# Mutations in a minibinder against the TetR/AcrR family transcriptional repressor of the nem operon

Target sequence: MRASHAANVIEVDAFYAHFASKQELQEAAVAYGQAVSLGRVQRCDTKKGKRSYADQYLSPWHRDNPGDGCTMAALGQEVARSTPELKGVFEQGLEEYLSAMGGNWKEAIFQTAAMIGGVVLARAVQDPQFSDEILMSVRQKLS

Starting binder sequence: NSSINSNSKNFMVLPVYKYLSEHKGVEFTEEEEEEVRRILEIDDKDEAMDEMYELVLRIEERLAQ

Predicted starting complex, target first:
């Protein structure tokens, strides 16, 4: 194994598994984004950490920076209109995310849906005071 | 990469850029990064993603040399 494979050449060896289609590239990108989100949840391994995570999720920063935030909140609607293969990738990532949230499975579903829904609605409204109210209301209910 | 706008209208283009740069360790040239910025401004999401895929093929070709 050449040393250059560790950073650039091994990563570039992906050109031999190169993306035969736009769909394969999209699938890889979604899988990666969800792995990043999973990592964020996994690093919050206490109940206080999980509450802090929800507060940061439902924050003005996350509302205003969709490209640097949760892939599920940013891409969920696009995935819903996409292929069964992309939906499958999204579904697997969601299942892993819900497992990492811990606790009761149905409560994890509710909390995740509330966080995503809160951020999506807060992004969609024009009035900044109403947008802040949406974030605060969901955050308060989840505490 | 500080010049790549996270508030882009083209949701799939940015995730692809992040996947390649962060996970695959691809170092985009200045010309390639300028192309990503242009593609992020394309309103039609399908057109934007088609252009991004073509850019990726060119990057793969460059890196294979």
């Amino acid at each position: 194994m050449r040393a250059s494979h560790a950073a650039n050449v091994i990563e570039v060896d992906a050109f031999y598994a190169h993306f035969a289609s736009k769909q394969e590239l999209q699938e890889a990108a979604v899988a990666y984004g969800q792995a990043v989100s999973l990592g964020r949840v996994q690093r919050c391994d206490t109940k206080k950490g999980k509450r802090s995570y929800a507060d940061q999720y439902l924050s003005p920063w996350h509302r205003d920076n969709p490209g640097d935030g949760c892939t599920m909140a940013a891409l969920g609607q696009e995935v819903a209109r996409s292929t069964p293969e992309l939906k499958g990738v999204f579904e697997q990532g969601l299942e892993e995310y819900l497992s990492a949230m811990g606790g009761n499975w149905k409560e994890a579903i509710f909390q995740t849906a509330a966080m995503i829904g809160g951020v999506v609605l807060a992004r969609a409204v024009q009035d900044p005071q109403f947008s802040d109210e949406i974030l605060m209301s969901v955050r308060q209910k989840l505490s | 990469n500080s010049s790549i706008n996270s508030n882009s209208k083209n949701f799939m283009v940015l995730p692809v850029y992040k996947y390649l740069s962060e996970h695959k360790g691809v170092e985009f040239t200045e010309e390639e990064e300028e192309e990503v910025r242009r593609i992020l401004e394309i309103d039609d999401k399908d057109e934007a993603m088609d252009e991004m895929y073509e850019l990726v093929l060119r990057i793969e070709e460059r890196l294979a040399q």

All structures and binding outcomes reported here are computational predictions, and none was measured.

## Y19W

The first candidate placed tryptophan at Y19 in the binder's first helix, where the tyrosine lay against target F19, L25, A28, A29 and Y32. The modelled interaction got weaker, and the starting design remained the reference. Tryptophan kept these contacts and also reached target F15, so the contacts alone did not explain the loss. The larger ring may have fitted this hydrophobic patch less comfortably.

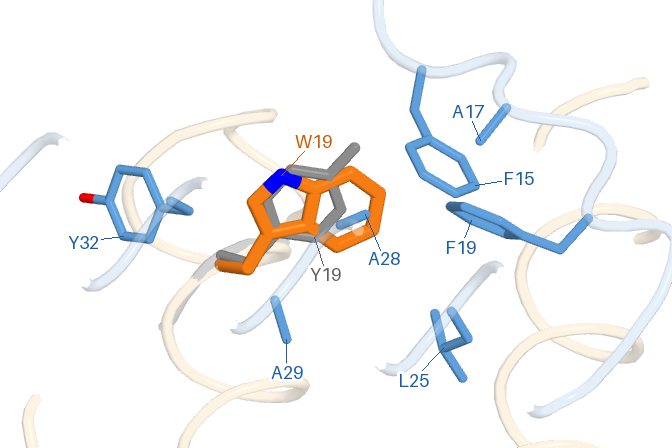
Binder Y19W among target F15, F19, L25, A28, A29 and Y32, with the old side chain in gray, the new one in orange and target residues in blue. Dashes in these pictures mark polar contacts in a single prediction; a bond that most other predictions lack is treated as absent in the text.

## E27A

Binder E27, a loop residue with no lasting contact to the target, became alanine. Predicted binding was essentially unchanged, and the mutation was not kept. Alanine also stayed clear of the target, suggesting that the charge here mattered little.

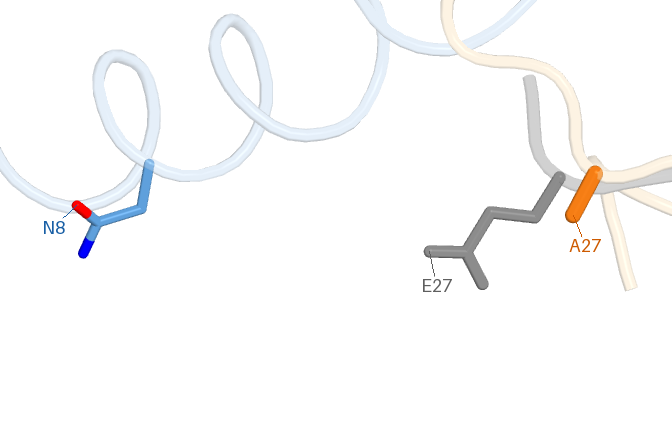
Binder E27A, shown with target N8.

## K18R

Arginine replaced K18 in binder helix 1, which formed a salt bridge with target D68. The exchange was predicted to be tolerated without benefit, so the reference stood. Arginine made the same bridge, and either positive side chain apparently served.

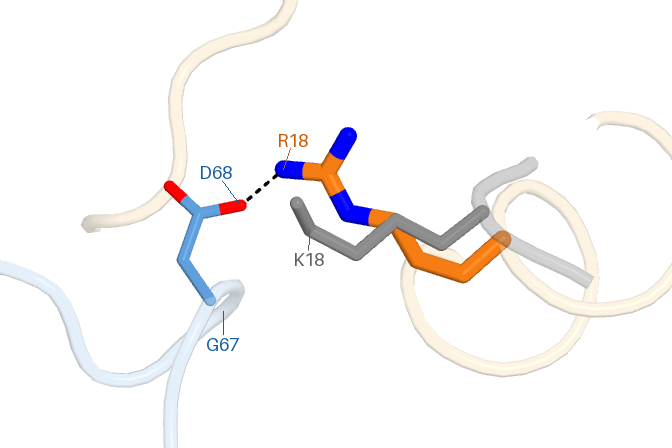
Binder K18R beside target G67 and D68.

## F11P and Y19F

This candidate carried two mutations in binder helix 1. F11, which touched target L75 and E78, became proline, and Y19, on the patch of target F19, L25, A28, A29 and Y32, became phenylalanine. The candidate was predicted to bind better and became the reference.

Both new residues kept their predecessors' partners, although the binder shifted on the target. Proline is often well accommodated at the start of a helix, and removing the tyrosine hydroxyl may have suited a largely nonpolar site. Neither mutation was tested alone, so the gain could be assigned only to the pair.

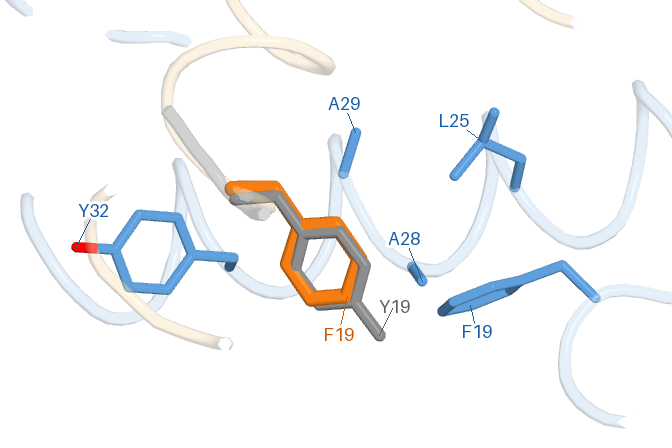
Binder Y19F against target F19, L25, A28, A29 and Y32.

## V16A

V16 in binder helix 1, resting on target L25 and A29, was shortened to alanine. This was expected to reduce affinity and was not carried forward. Alanine reached only target L25, and packing was also lost at binder P11, P15 and K18. New contacts from binder S6 and N7 to target G67 and D64, respectively, apparently did not compensate. The valine methyl groups probably filled space that alanine left open.

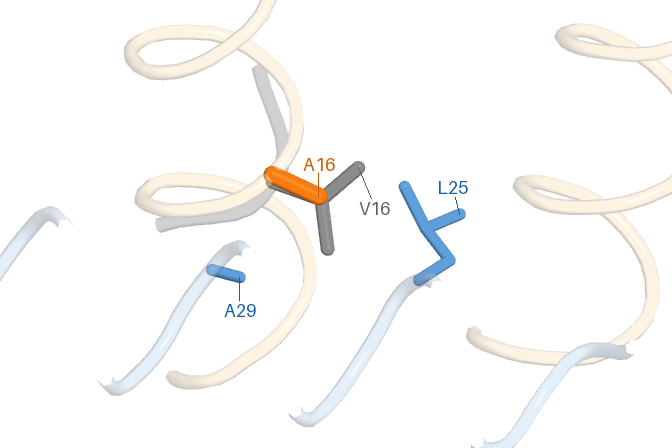
Binder V16A next to target L25 and A29.

## L20R and K45Y

L20 in binder helix 1, which contacted target F15, became arginine. K45 in binder helix 3, which formed a salt bridge with target E78 while lying near the positive target R81, became tyrosine. The modelled interaction got much weaker, and both mutations were discarded.

In a shifted pose, the arginine only grazed target A17, F19 and L25, and binder E60 lost its contact with target F15. The tyrosine hydrogen-bonded to target Q26 and lay against E78. Placing a charge among hydrophobic residues and removing a salt bridge were both plausible costs, but their effects could not be separated.

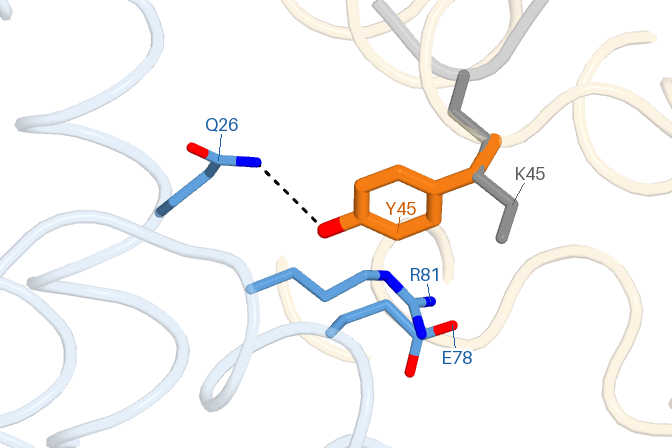
Binder K45Y with target Q26, E78 and R81.

## M49F

Phenylalanine was introduced at M49 in binder helix 3, where methionine lay along target K22 and Q26. By the model, this candidate was less likely to bind, and methionine stayed. The ring kept both partners, but binder Y53, a helical turn away, lost its hydrogen bonds to the backbone of target A20 and S21. A rigid ring in place of a flexible chain may have disturbed that neighbour.

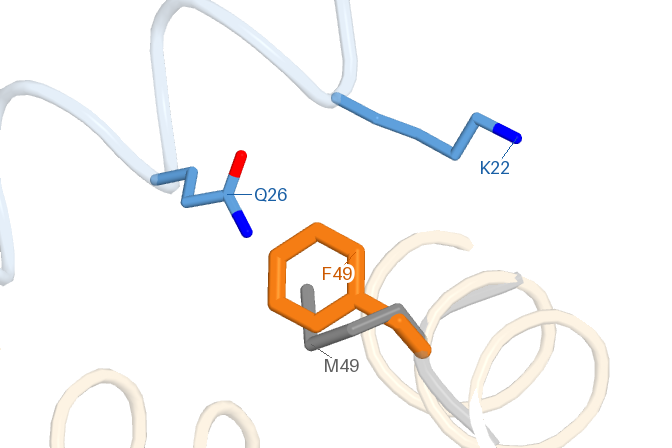
Binder M49F alongside target K22 and Q26.

## H23G

H23, near the end of binder helix 1 and in contact with target Y32, was reduced to glycine. The mutation was predicted to be advantageous and entered the reference. Glycine scarcely reached target Y32, binder E22 lost its hydrogen bond to that residue, and binder P11 and K18 lost packing against target L75 and D68, respectively. These losses did not explain a gain. Removing the histidine may have relieved crowding or let the end of the helix relax.

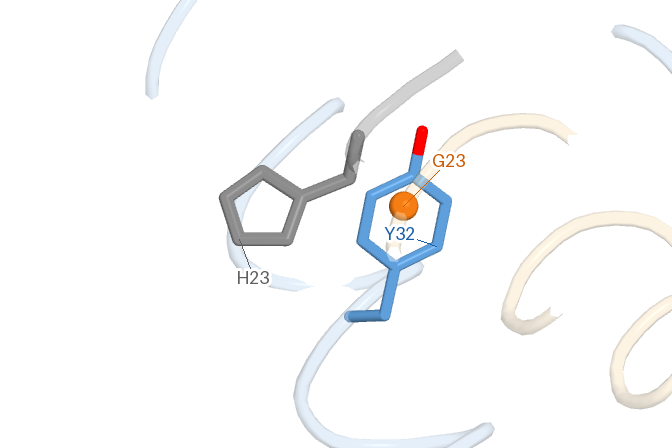
Binder H23G near target Y32.

## V26I

In the binder loop after helix 1, V26 touched target Y16 and was changed to isoleucine. The modelled interaction was about as strong as before, so valine remained. Isoleucine made no persistent contact, which suggested that the contact with target Y16 had contributed little.

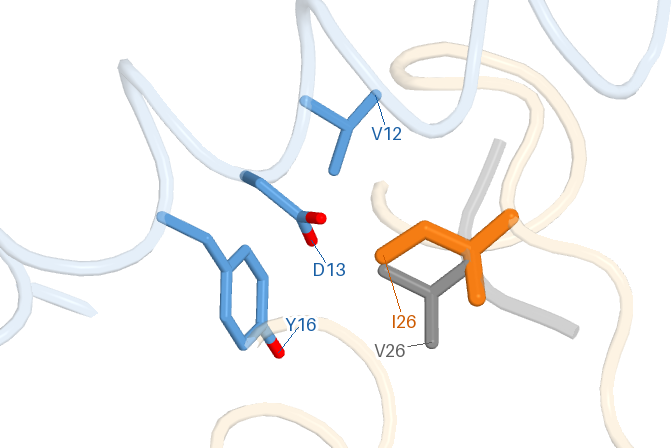
Binder V26I with target V12, D13 and Y16.

## F19I and E27L

Binder F19, seated in helix 1 against target F19, L25, A28, A29 and Y32, became isoleucine, while the non-contacting binder loop residue E27 became leucine. The candidate was predicted to bind far worse and was set aside.

Isoleucine retained only target A28 and Y32, and leucine did not engage the target. The binder moved, rearranging the contacts of its P11 and P15 and separating its L14 from target G67. Since E27A had been neutral, loss of the aromatic ring was the likelier cause, although it was not isolated. A shorter, branched side chain probably could not span the patch.

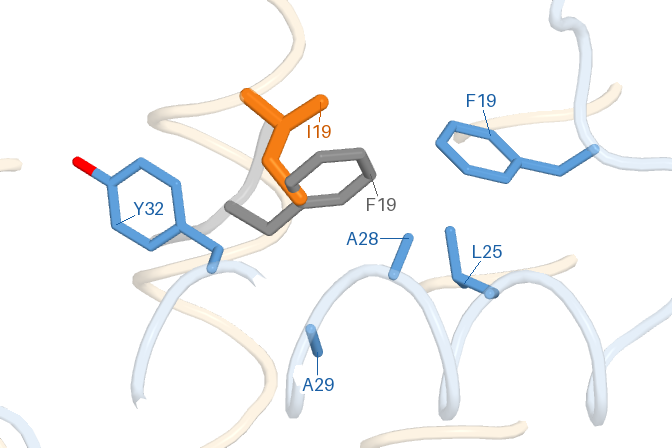
Binder F19I facing target F19, L25, A28, A29 and Y32.

## E22L and K24R

Late in binder helix 1, leucine replaced E22, which lay near the similarly charged target D68, and arginine replaced K24, which had no regular partner. Together they left expected affinity about level, and neither was adopted. Leucine brushed target Y32, arginine hydrogen-bonded to the backbone of target A14, and binder Y53 gained packing against target F19. Both the removed repulsion and the new hydrogen bond may have been too exposed to solvent to matter much.

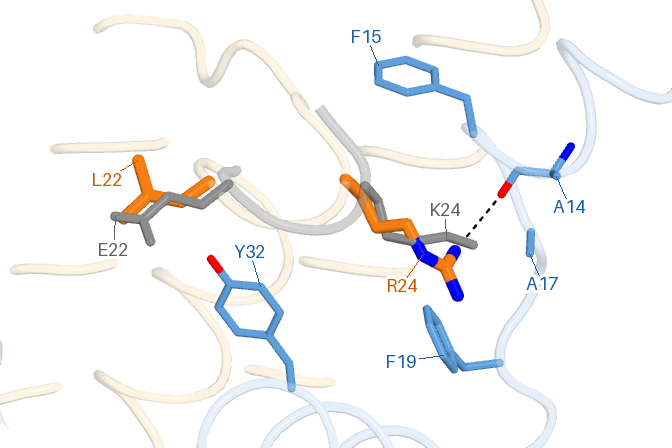
Binder E22L and K24R with target A14, F15, A17, F19 and Y32.

## P15L

P15 in binder helix 1, which touched target L75, was mutated to leucine. The modelled interaction got stronger, making this candidate the reference. Leucine kept target L75 and extended to A29 and V30. Binder S6 gained packing and a backbone hydrogen bond with target G67, binder P11 traded target E78 for L75, and binder K45 no longer lay near target R81. Leucine probably covered the hydrophobic surface more fully, and restoring a backbone amide hydrogen may also have steadied the helix.

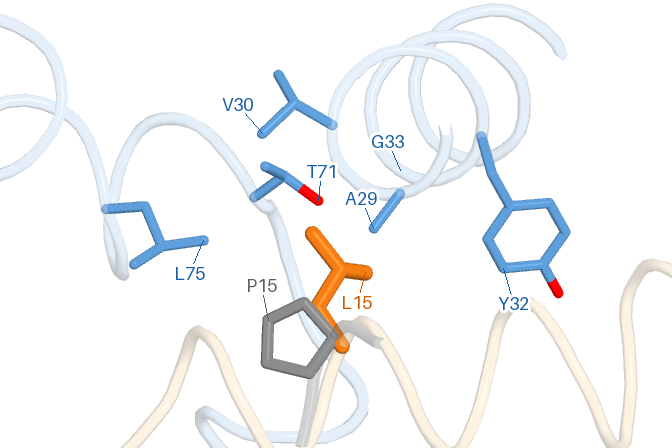
Binder P15L among target A29, V30, Y32, G33, T71 and L75.

## M12R

Binder M12, in helix 1, spread across target Q26, V30, L75 and E78 before it was changed to arginine. The mutation was predicted to be tolerated but no better, and was not retained. Arginine kept target L75 and E78 and formed a salt bridge with the latter, while giving up Q26 and V30. Binder V16 also lost target A29. The charge pair may have roughly offset the lost packing.

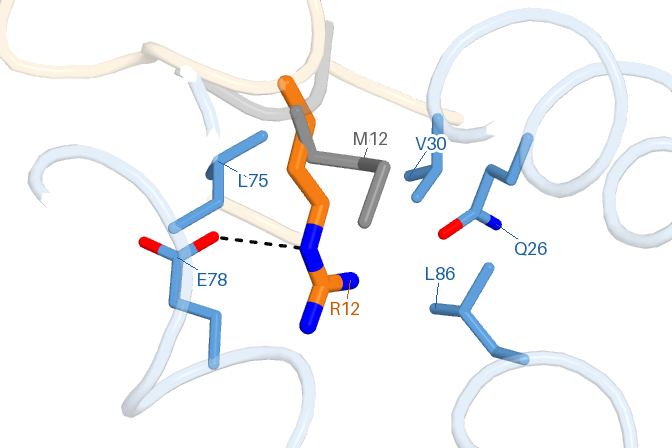
Binder M12R with target Q26, V30, L75 and E78.

## P11N

Asparagine replaced P11, which met target L75 at the start of binder helix 1. By the model, binding was about as likely as before, and proline was kept. Asparagine touched target A74 as well as L75, while binder K24 lost target F15. Proline thus did not appear essential at this position.

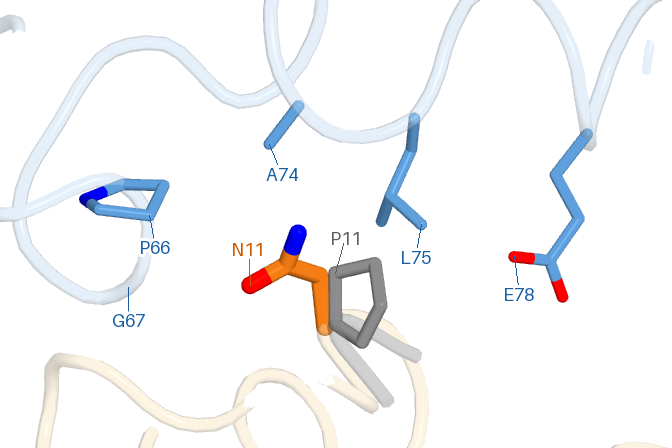
Binder P11N near target A74, L75 and E78.

## E60Y

E60 in binder helix 3 lay against target Y16 and hydrogen-bonded to target H18 and the backbone of target F19. Changing it to tyrosine had little effect on predicted binding, and the reference was unaltered. The ring gave up those contacts and rested on target F15, so aromatic packing may have substituted for the polar interactions.

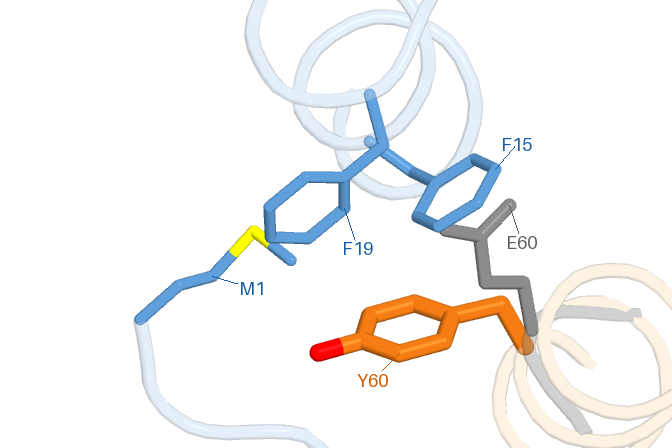
Binder E60Y with target M1, F15 and F19, the old binder superimposed on the new pose.

## S6T and L15W

Binder loop residue S6, which lay against target G67 and hydrogen-bonded to its backbone and to target D68, became threonine. L15 in binder helix 1, touching target A29, V30 and L75, became tryptophan. The pair was expected neither to enhance nor to reduce affinity and was not taken forward.

Threonine preserved the contacts with target G67 but not D68. Tryptophan kept target L75 and exchanged A29 and V30 for Y32, G33, G67 and T71. Binder E22 regained its hydrogen bond to target Y32, and binder K24 lost target F15. The site seemed able to house a larger hydrophobic residue, though opposing effects of the two mutations could not be excluded.

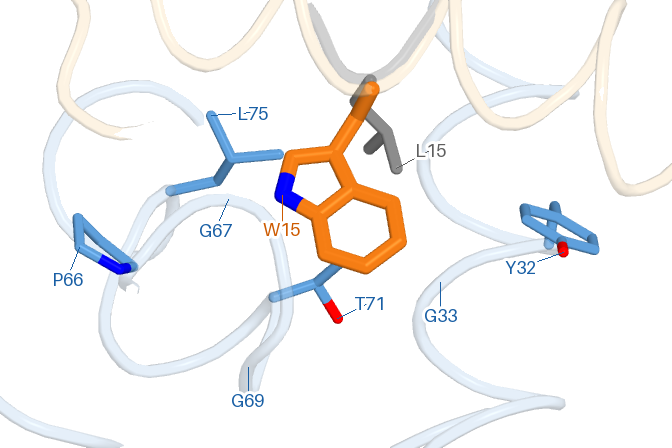
Binder L15W among target Y32, G33, G67, T71 and L75.

## K24R

K24 in binder helix 1, which in this reference touched target F15, was changed to arginine on its own. The modelled interaction held steady, and lysine remained. Arginine hydrogen-bonded to target H18 instead, apparently an even trade between peripheral contacts.

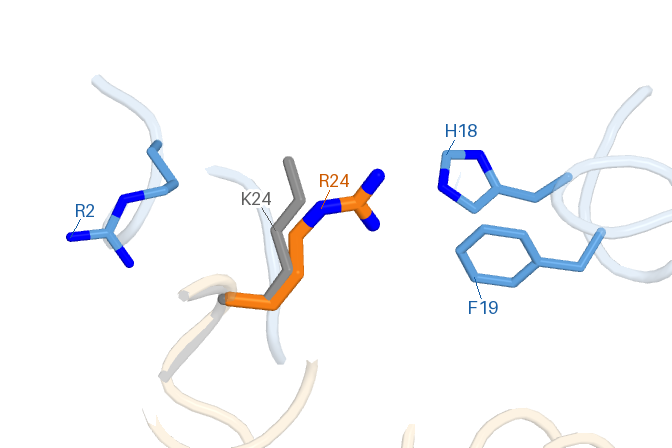
Binder K24R with target R2, H18 and F19, the old binder overlaid on the new pose.

## V26I in the P15L background

Isoleucine was tried again at binder loop residue V26, now only in glancing contact with target F15. The candidate was predicted to bind about as well as the reference and did not replace it. Isoleucine again found no stable partner, consistent with a position at the margin of the interface.

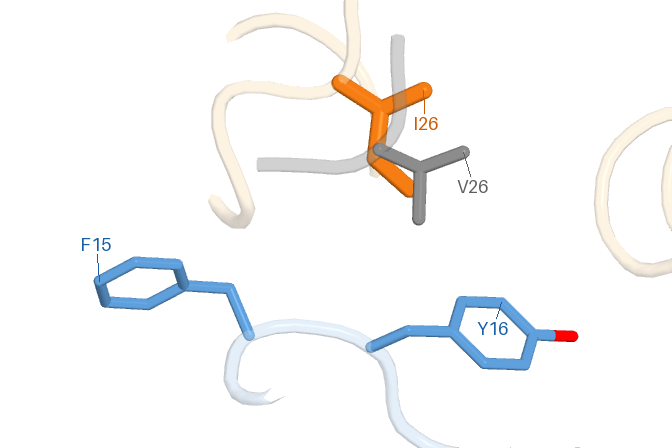
Binder V26I shown with target F15 and Y16.

## L63R

L63, near the end of binder helix 3, lightly touched target F15 and Y16 and was replaced with arginine. Expected affinity was largely unaffected, and the mutation was left out. Arginine merely skimmed target A14, and its charge probably remained in solvent.

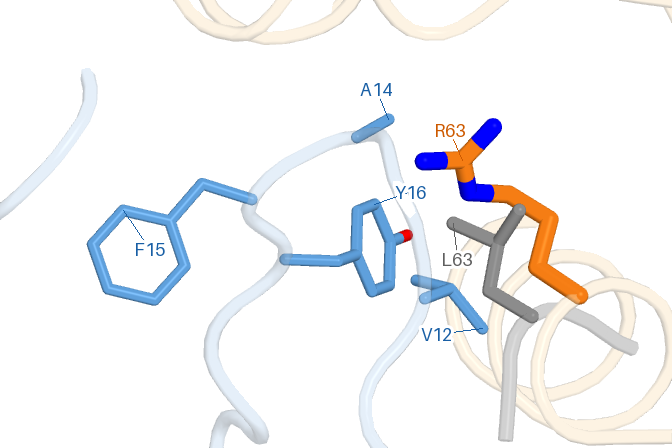
Binder L63R with target V12, A14, F15 and Y16.

## The final design and what the target favored

The best design carried F11P, P15L, Y19F and H23G, and was predicted to bind far better than the starting binder.

Final binder sequence: NSSINSNSKNPMVLLVYKFLSEGKGVEFTEEEEEEVRRILEIDDKDEAMDEMYELVLRIEERLAQ

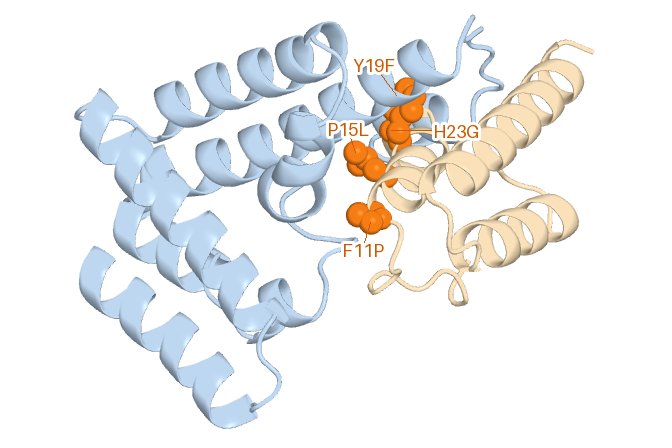
The final complex, with the target in pale blue, the binder in pale orange and side chains that differ from the start as orange spheres.

The predictions favored a hydrophobic face on binder helix 1. Position 19 did best with a single aromatic ring across target F19, L25, A28, A29 and Y32. Binder position 16 preferred valine to alanine against target L25 and A29, and binder position 15 preferred a large hydrophobic residue to proline near target L75. Glycine outperformed histidine at binder position 23, for reasons the contacts did not reveal.

Around this face, the final model held salt bridges from binder K18 to target D68 and from binder D50 to target K22. Binder S6 hydrogen-bonded to the target backbone at G67, and binder Y53 did so at F19, A20 and S21. Binder D50 and Y53 were never mutated, so their importance was inferred from structure alone. Arginine served as well as lysine at binder position 18, whereas flexible methionine was preferred to phenylalanine at 49.

The predictions argued against tryptophan at binder position 19 and, from paired mutations only, against isoleucine there or the combination of a charge at 20 with a lost salt bridge at 45. The substitutions tried at binder positions 12, 22, 24, 26, 27, 60 and 63 brought no predicted gain, even when they added a hydrogen bond or salt bridge.